Biochemist: A histidine that normally holds the heme iron sits in this site on globin from Lampetra fluviatilis.

The target sequence is: PIVDSGSVAPLSAAEKTKIRSAWAPVYSNYETSGVDILVKFFTSTPAAQEFFPKFKGMTSADQLKKSADVRWHAERIINAVNDAVASMDDTEKMSMKLRDLSGKHAKSFQVDPQYFKVLAAVIADTVAAGDAGFEKLMSMICILLRSAY

The starting minibinder is: QSALQRLRTYLVKVKLRTRDEEDRELFRVFSKGAVDFLAKTGLSIEESLAWGRRNYPEGYAIYARAAGQPPSDEDDAIF

Folding the sequences together gives this model.
């Protein structure tokens, strides 16, 4: 399971290799994959959508898929995850960037932090359902994103 | 990290600096063309961007303008 508090064991070399292999095809198709993830997130968790005024009135998967704002936001999410995947060998760099992002969310967006873990679960299911290493990476991201709250 | 992954990551990050939807679509077409060219030919990132400039000049112009801008705080924001 994905956690957003406490600590997680470091990723092993084998776990990192599997994460990179699972992530690569999703990222090569980022425009489609990103929108699919965000659509799944909002359709399964409508309450989370309330924090995004620019998605106001989009009540169906079809409306979300056609939205330029959803596509742009999805690409920002994919970029942030890719940065984390790219920095798995430099946990200080990963931590520093995600703690900085946490501060921005806490200050500017006022998103309920419980939803970071919900989104992370959608990402994990899409990328590598049931993969313990990928869930560990998602937990690391969630813990760091929640750090300024 | 392969040249293909480096080109893809670079173009994704530059595209985030472009907000206008029409410009982003032109960028996307250029970006896909350049990435596909590199994947097919195995040449260089530079040759792939040059090929993209010749074949998708409108998208290249958008890319070039965005590439000249510094990254913004919005590039890093999620949610």
């Amino acid at each position: 399971p994905i956690v957003d508090s406490g600590s997680v064991a470091p990723l092993s070399a084998a776990e990192k290799t599997k994460i990179r292999s699972a992530w690569a095809p999703v990222y090569s198709n980022y425009e489609t994959s990103g929108v699919d993830i965000l659509v799944k997130f909002f359709t399964s968790t409508p309450a989370a959508q309330e924090f995004f005024p620019k998605f106001k009135g989009m009540t169906s998967a079809d409306q979300l898929k056609k939205s330029a704002d959803v596509r742009w936001h999805a690409e920002r999410i994919i970029n942030a995850v890719n940065d984390a995947v790219a920095s798995m060998d430099d946990t200080e760099k990963m931590s520093m960037k995600l703690r900085d992002l946490s501060g921005k969310h806490a200050k500017s967006f006022q998103v309920d932090p419980q939803y970071f873990k919900v989104l992370a679960a959608v990402i994990a299911d899409t990328v590598a359902a049931g993969d313990a290493g990928f869930e560990k990476l998602m937990s690391m991201i969630c813990i760091l994103l929640r750090s300024a709250y | 990290q392969s040249a293909l992954q480096r080109l893809r990551t670079y173009l994704v990050k530059v595209k985030l600096r472009t907000r206008d939807e029409e410009d982003r679509e032109l960028f996307r077409v250029f970006s896909k063309g350049a990435v596909d060219f590199l994947a097919k030919t195995g040449l260089s990132i530079e040759e792939s961007l040059a090929w993209g400039r010749r074949n998708y000049p409108e998208g290249y112009a958008i890319y070039a303008r965005a590439a000249g801008q510094p990254p913004s705080d919005e590039d890093d924001a999620i949610f």

What evidence do we have about its variants?

Structural biologist: Every structure and binding outcome is computed, with none measured experimentally. Each trial mutates the incumbent, the best design so far, and is compared with it.

Biochemist: Does I78F, in the binder's C-terminal tail, reduce affinity?

Structural biologist: No, it raises predicted affinity slightly. Isoleucine rests against target I77, A80, L101 and H105. Phenylalanine keeps the backbone hydrogen bond to H105 but reaches the target's hydrophobic F116, L119, A120, I123, I141 and L145, while binder F79 gains target F41, V111 and Y115. The larger ring probably fills the pocket better. This variant becomes the incumbent.

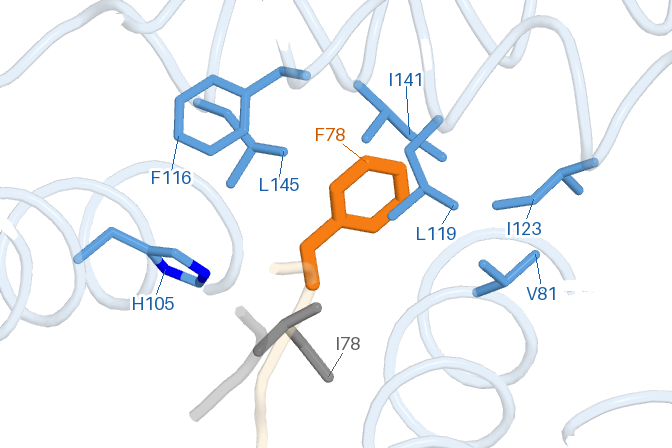
I78F, with the old side chain gray, the new one orange, and target residues including H105, F116 and L145 blue. Only one of the repeated predictions is pictured each time, with dashes for its possible hydrogen bonds; the text counts only contacts that most of the models share.

Biochemist: Is the binder worse than the incumbent after A77S, next door?

Structural biologist: Yes, it is predicted to bind slightly worse. Serine keeps alanine's contact with target R76 and adds backbone hydrogen bonds to target R76 and I77. Partly burying a hydroxyl may cost more than those bonds return.

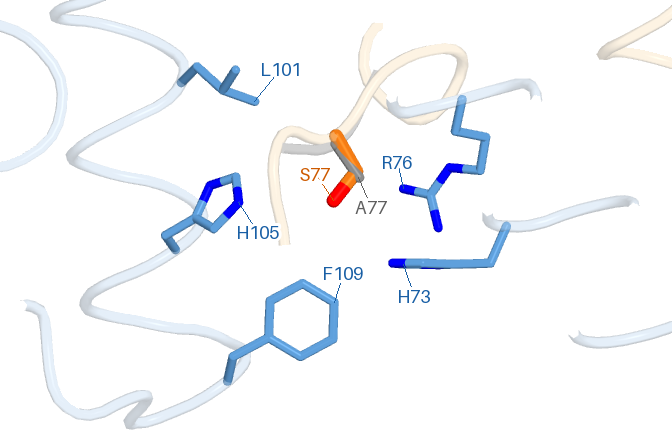
A77S with target H73, R76 and H105.

Biochemist: Does A77L improve complementarity at the interface?

Structural biologist: No, modelled binding worsens. Leucine touches target H105 as well as R76, but binder F79 loses a backbone hydrogen bond to target H73. The extra bulk may unsettle the tail.

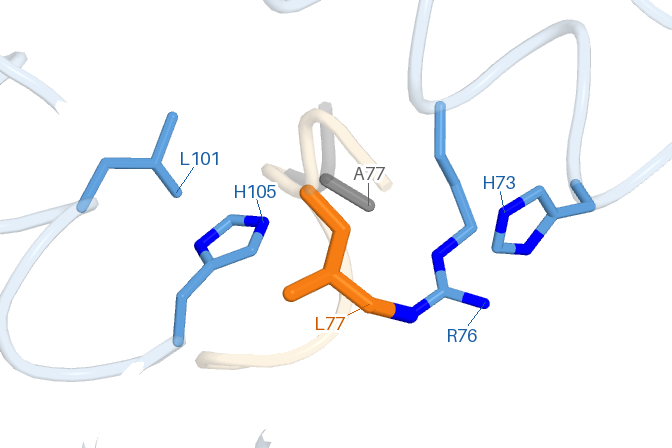
A77L with target H73, R76 and H105.

Biochemist: Does R24M, in the binder's second helix, lower affinity?

Structural biologist: Yes, predicted affinity falls sharply. Arginine lies against target W72 and forms a salt bridge with target E75. Methionine cannot supply that charge pairing, a plausible cause, although the mutant cannot be placed reliably enough to read its contacts.

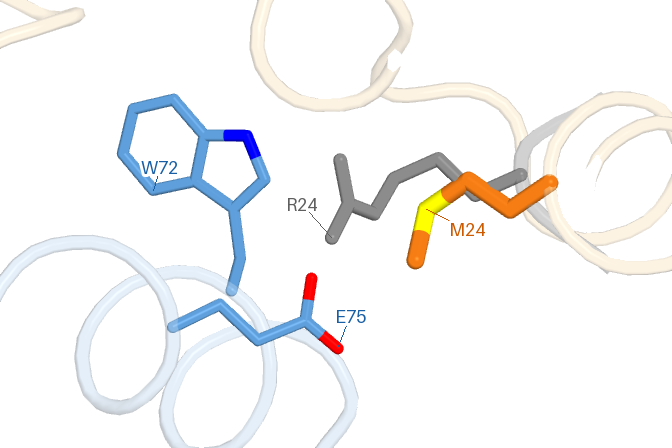
R24M with target W72 and E75.

Biochemist: Does A77D leave us with a worse binder?

Structural biologist: Yes, it is expected to bind worse. Where alanine simply touches target R76, aspartate adds a salt bridge to it, contact with target H73 and a hydrogen bond to target H105. However, binder F78 loses its backbone bond to H105. That loss, or the cost of stripping water from a carboxylate, may outweigh the gains.

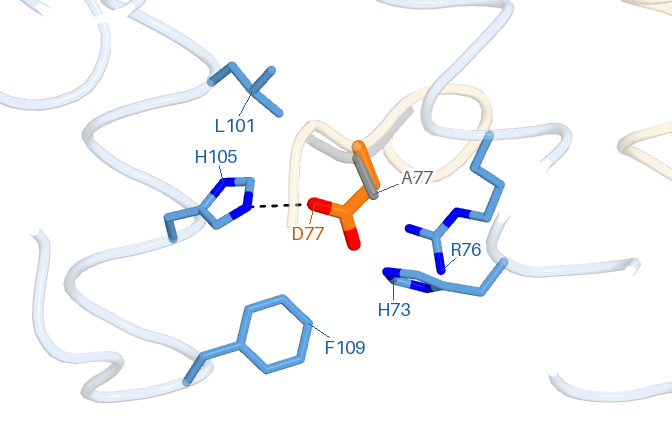
A77D with target H73, R76 and H105.

Biochemist: Does D75S, earlier in the tail, improve the fit?

Structural biologist: No, predicted binding is about unchanged. Aspartate only grazes target R76 and N79. Serine gains a backbone hydrogen bond to N79, while binder E21 and D73 lose salt bridges to target R71 and K104, respectively. The changes may cancel, and the incumbent stays.

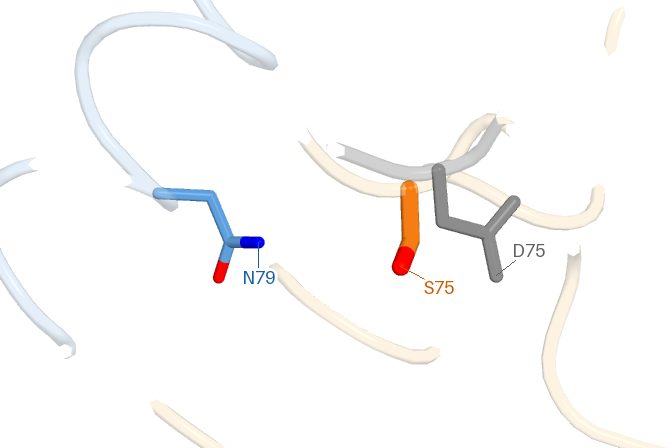
D75S with target N79.

Biochemist: Does L16I, in the binder's first helix, cost affinity?

Structural biologist: No, computed affinity stays about the same. Both residues touch target R76 and N79 and make a backbone hydrogen bond to target W72. Isoleucine gives up contact with target E75, which binder K15 picks up, perhaps compensating. Leucine is retained.

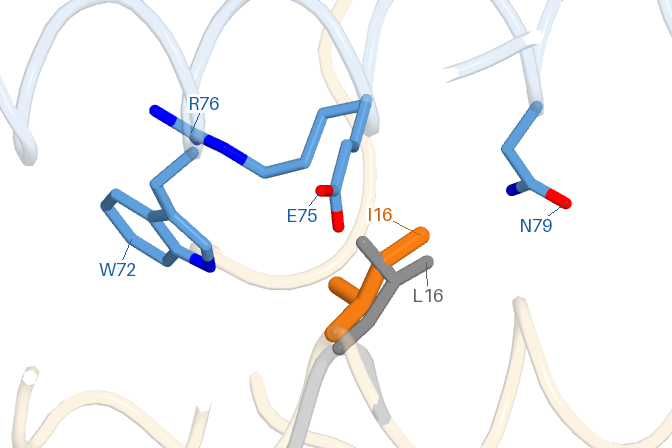
L16I with target W72, E75, R76 and N79.

Biochemist: Is the binder worse after V12W, in the same helix?

Structural biologist: Yes, it is predicted to bind far worse. Valine sits against target Y30. No trustworthy arrangement emerges with tryptophan, so its contacts are unknown, but the indole may be too large for the space.

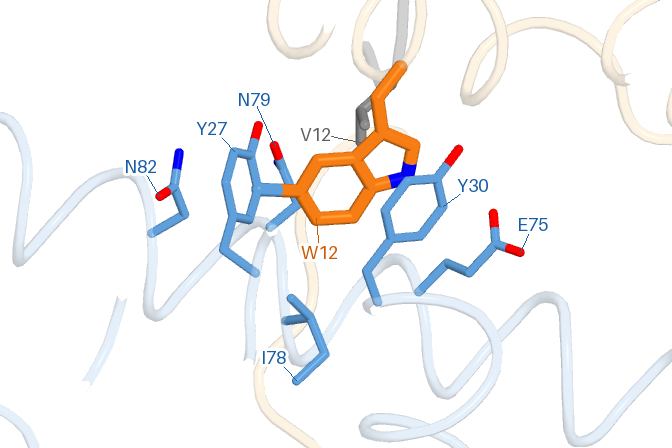
V12W with target Y27, Y30, E75 and N79.

Biochemist: Does F78L make the tail more complementary to the target?

Structural biologist: No, modelled binding weakens. Leucine touches target A80, L101 and L145, losing the ring's reach to F116, L119, A120, I123 and I141 and the backbone bond to H105. Hydrophobicity alone seems insufficient here.

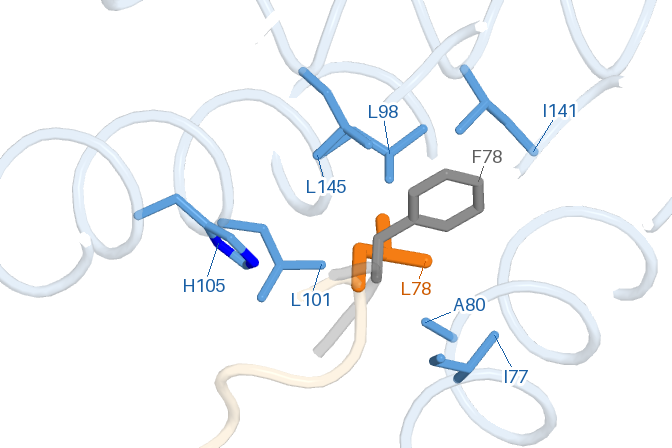
F78L with target A80, L101, H105 and L145.

Biochemist: Does D76E, also in the tail, reduce affinity?

Structural biologist: No, it raises predicted affinity. Glutamate loses aspartate's hydrogen bond to target N79 and remains near the like-charged target D83, while binder A77 gains contact with target F109. The longer side chain may let the tail settle differently, but the contacts do not clearly explain the gain. D76E joins I78F in the incumbent.

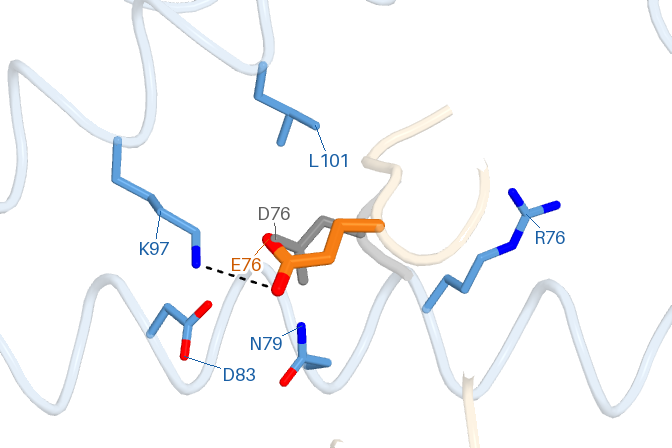
D76E with target N79, D83 and K97.

Biochemist: Is the binder worse than this incumbent after V12L?

Structural biologist: No, it is expected to bind better. Valine touches only target Y30, whereas leucine also reaches Y27, E75 and N79. Binder R8 gains contact with target Y30, and binder T9 a hydrogen bond to target Y27. Leucine apparently fills space that valine leaves open, without tryptophan's bulk. V12L is carried forward.

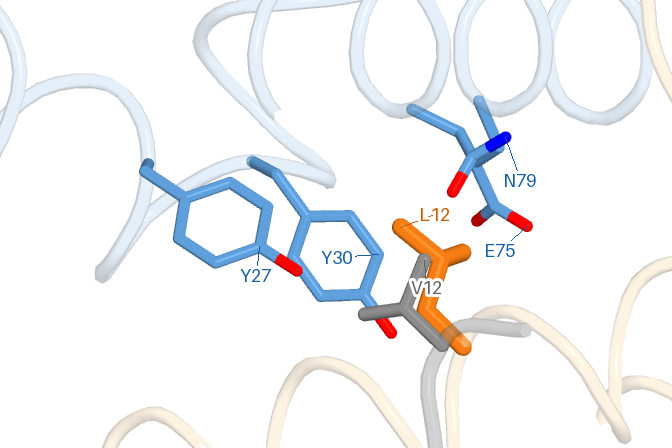
V12L with target Y27, Y30, E75 and N79.

Biochemist: Does F79L, at the binder's tip, improve complementarity?

Structural biologist: No, computed binding is essentially unchanged. Both residues contact target F41, F52, V111, Y115 and F116. Leucine trades target A48 and F51 for L119 and adds a backbone hydrogen bond to target H73. This part of the pocket seems to accept either hydrophobic shape, and the incumbent keeps F79.

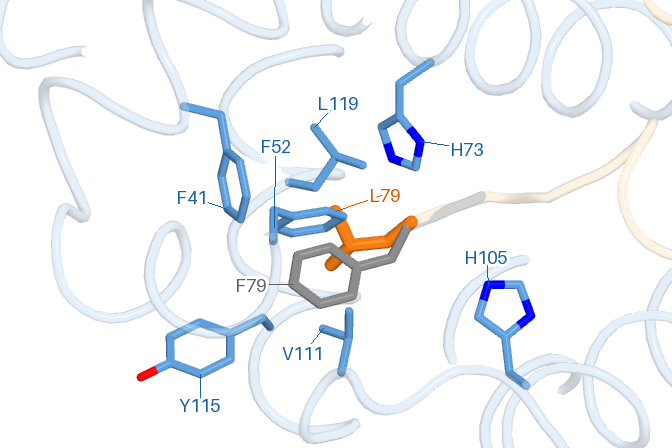
F79L with target F41, F52, V111 and Y115.

Biochemist: Does A77L reduce affinity now that D76E and V12L are present?

Structural biologist: Yes, predicted affinity drops again. Leucine exchanges alanine's packing against target R76 and F109 for K104 and H105, with a backbone hydrogen bond to R76. Binder E76 gains a salt bridge to target K97, but binder F78 loses target F116. Once more, bulk here appears to displace the neighboring rings.

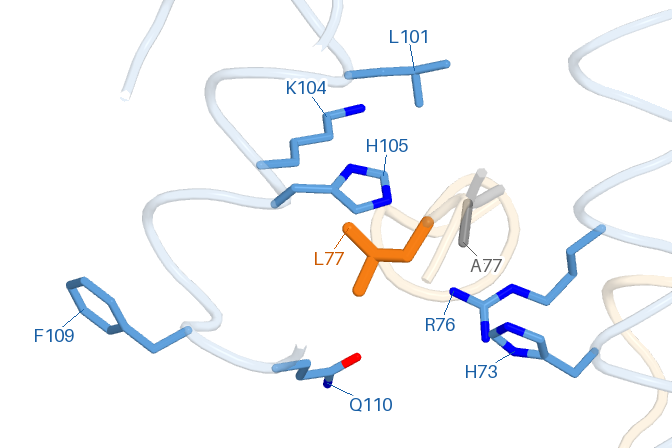
A77L with target R76, K104, H105 and F109.

Biochemist: Is the binder worse after F78I, which restores the starting residue?

Structural biologist: Yes, it is predicted to bind worse. Isoleucine returns to target I77, A80, L101 and H105, keeping only L145 among the ring's hydrophobic partners. An added backbone hydrogen bond to target H73 apparently cannot make up for the shorter reach.

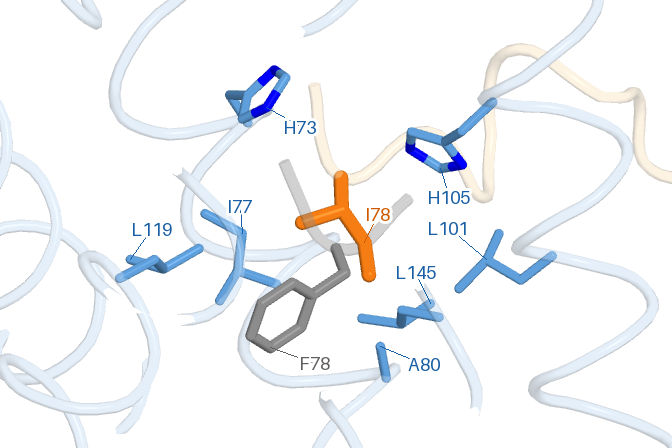
F78I with target I77, A80, L101 and L145.

Biochemist: Does E21F, in the binder's second helix, give a better fit?

Structural biologist: No, modelled binding worsens. Phenylalanine keeps glutamate's contact with target A68 and adds D69, but hydrogen bonds from binder T9 to target N82 and from binder L16 to target W72 disappear. A ring may gain little at this polar edge while shifting the first helix.

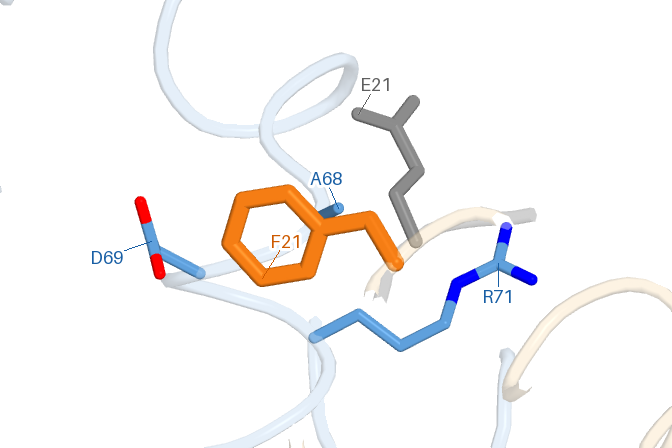
E21F with target A68, D69 and R71.

Biochemist: Does F78L lower the present incumbent's affinity?

Structural biologist: Yes, the predicted loss is large. Leucine contacts target I77, L101, H105 and L145 but misses the ring's other hydrophobic partners, and binder T9 and L16 lose their hydrogen bonds to target N82 and W72. The backbone bond to target H105 survives this time, suggesting that lost packing is the problem common to both F78L trials.

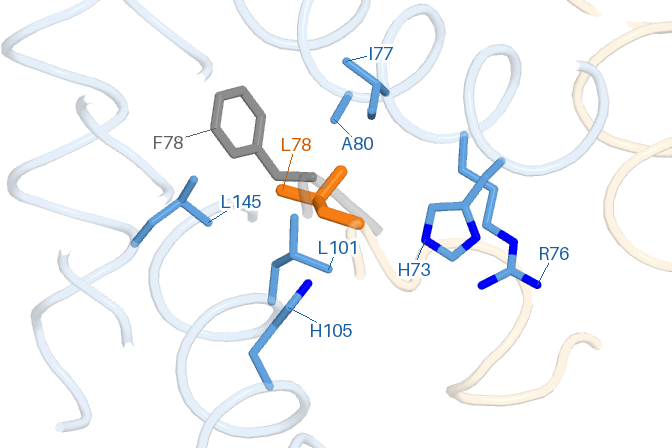
F78L with target I77, L101, H105 and L145.

Biochemist: Which design comes out best overall?

Structural biologist: The one carrying V12L/D76E/I78F, which has a confidently modelled interface and is predicted to bind far better than the start.

Its sequence is: QSALQRLRTYLLKVKLRTRDEEDRELFRVFSKGAVDFLAKTGLSIEESLAWGRRNYPEGYAIYARAAGQPPSDEDEAFF

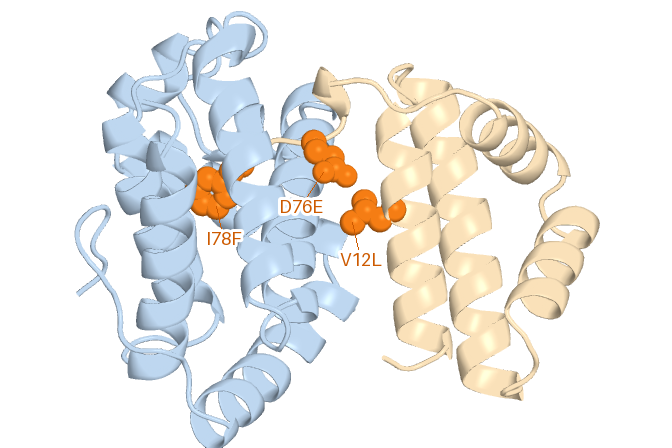
The final complex, with the target pale blue, the binder pale orange and the V12L/D76E/I78F side chains as orange spheres.

Biochemist: So what does this target want from a binder?

Structural biologist: The predictions favor a tail that fills the hydrophobic pocket while its backbone hydrogen-bonds to target H105. Binder position 78 prefers phenylalanine to isoleucine or leucine, whereas 79 accepts phenylalanine or leucine. Position 77 does best as a small alanine, with serine, aspartate and leucine all falling short despite added contacts. Glutamate is favored over aspartate at 76, and 75 tolerates serine.

On the binder's helices, they favor a medium hydrophobic residue at 12, with leucine against target Y27 and Y30, and either leucine or isoleucine at 16. Arginine suits 24, where it meets target W72 and E75. They argue against tryptophan at 12, phenylalanine at 21 and trading the charge at 24 for methionine.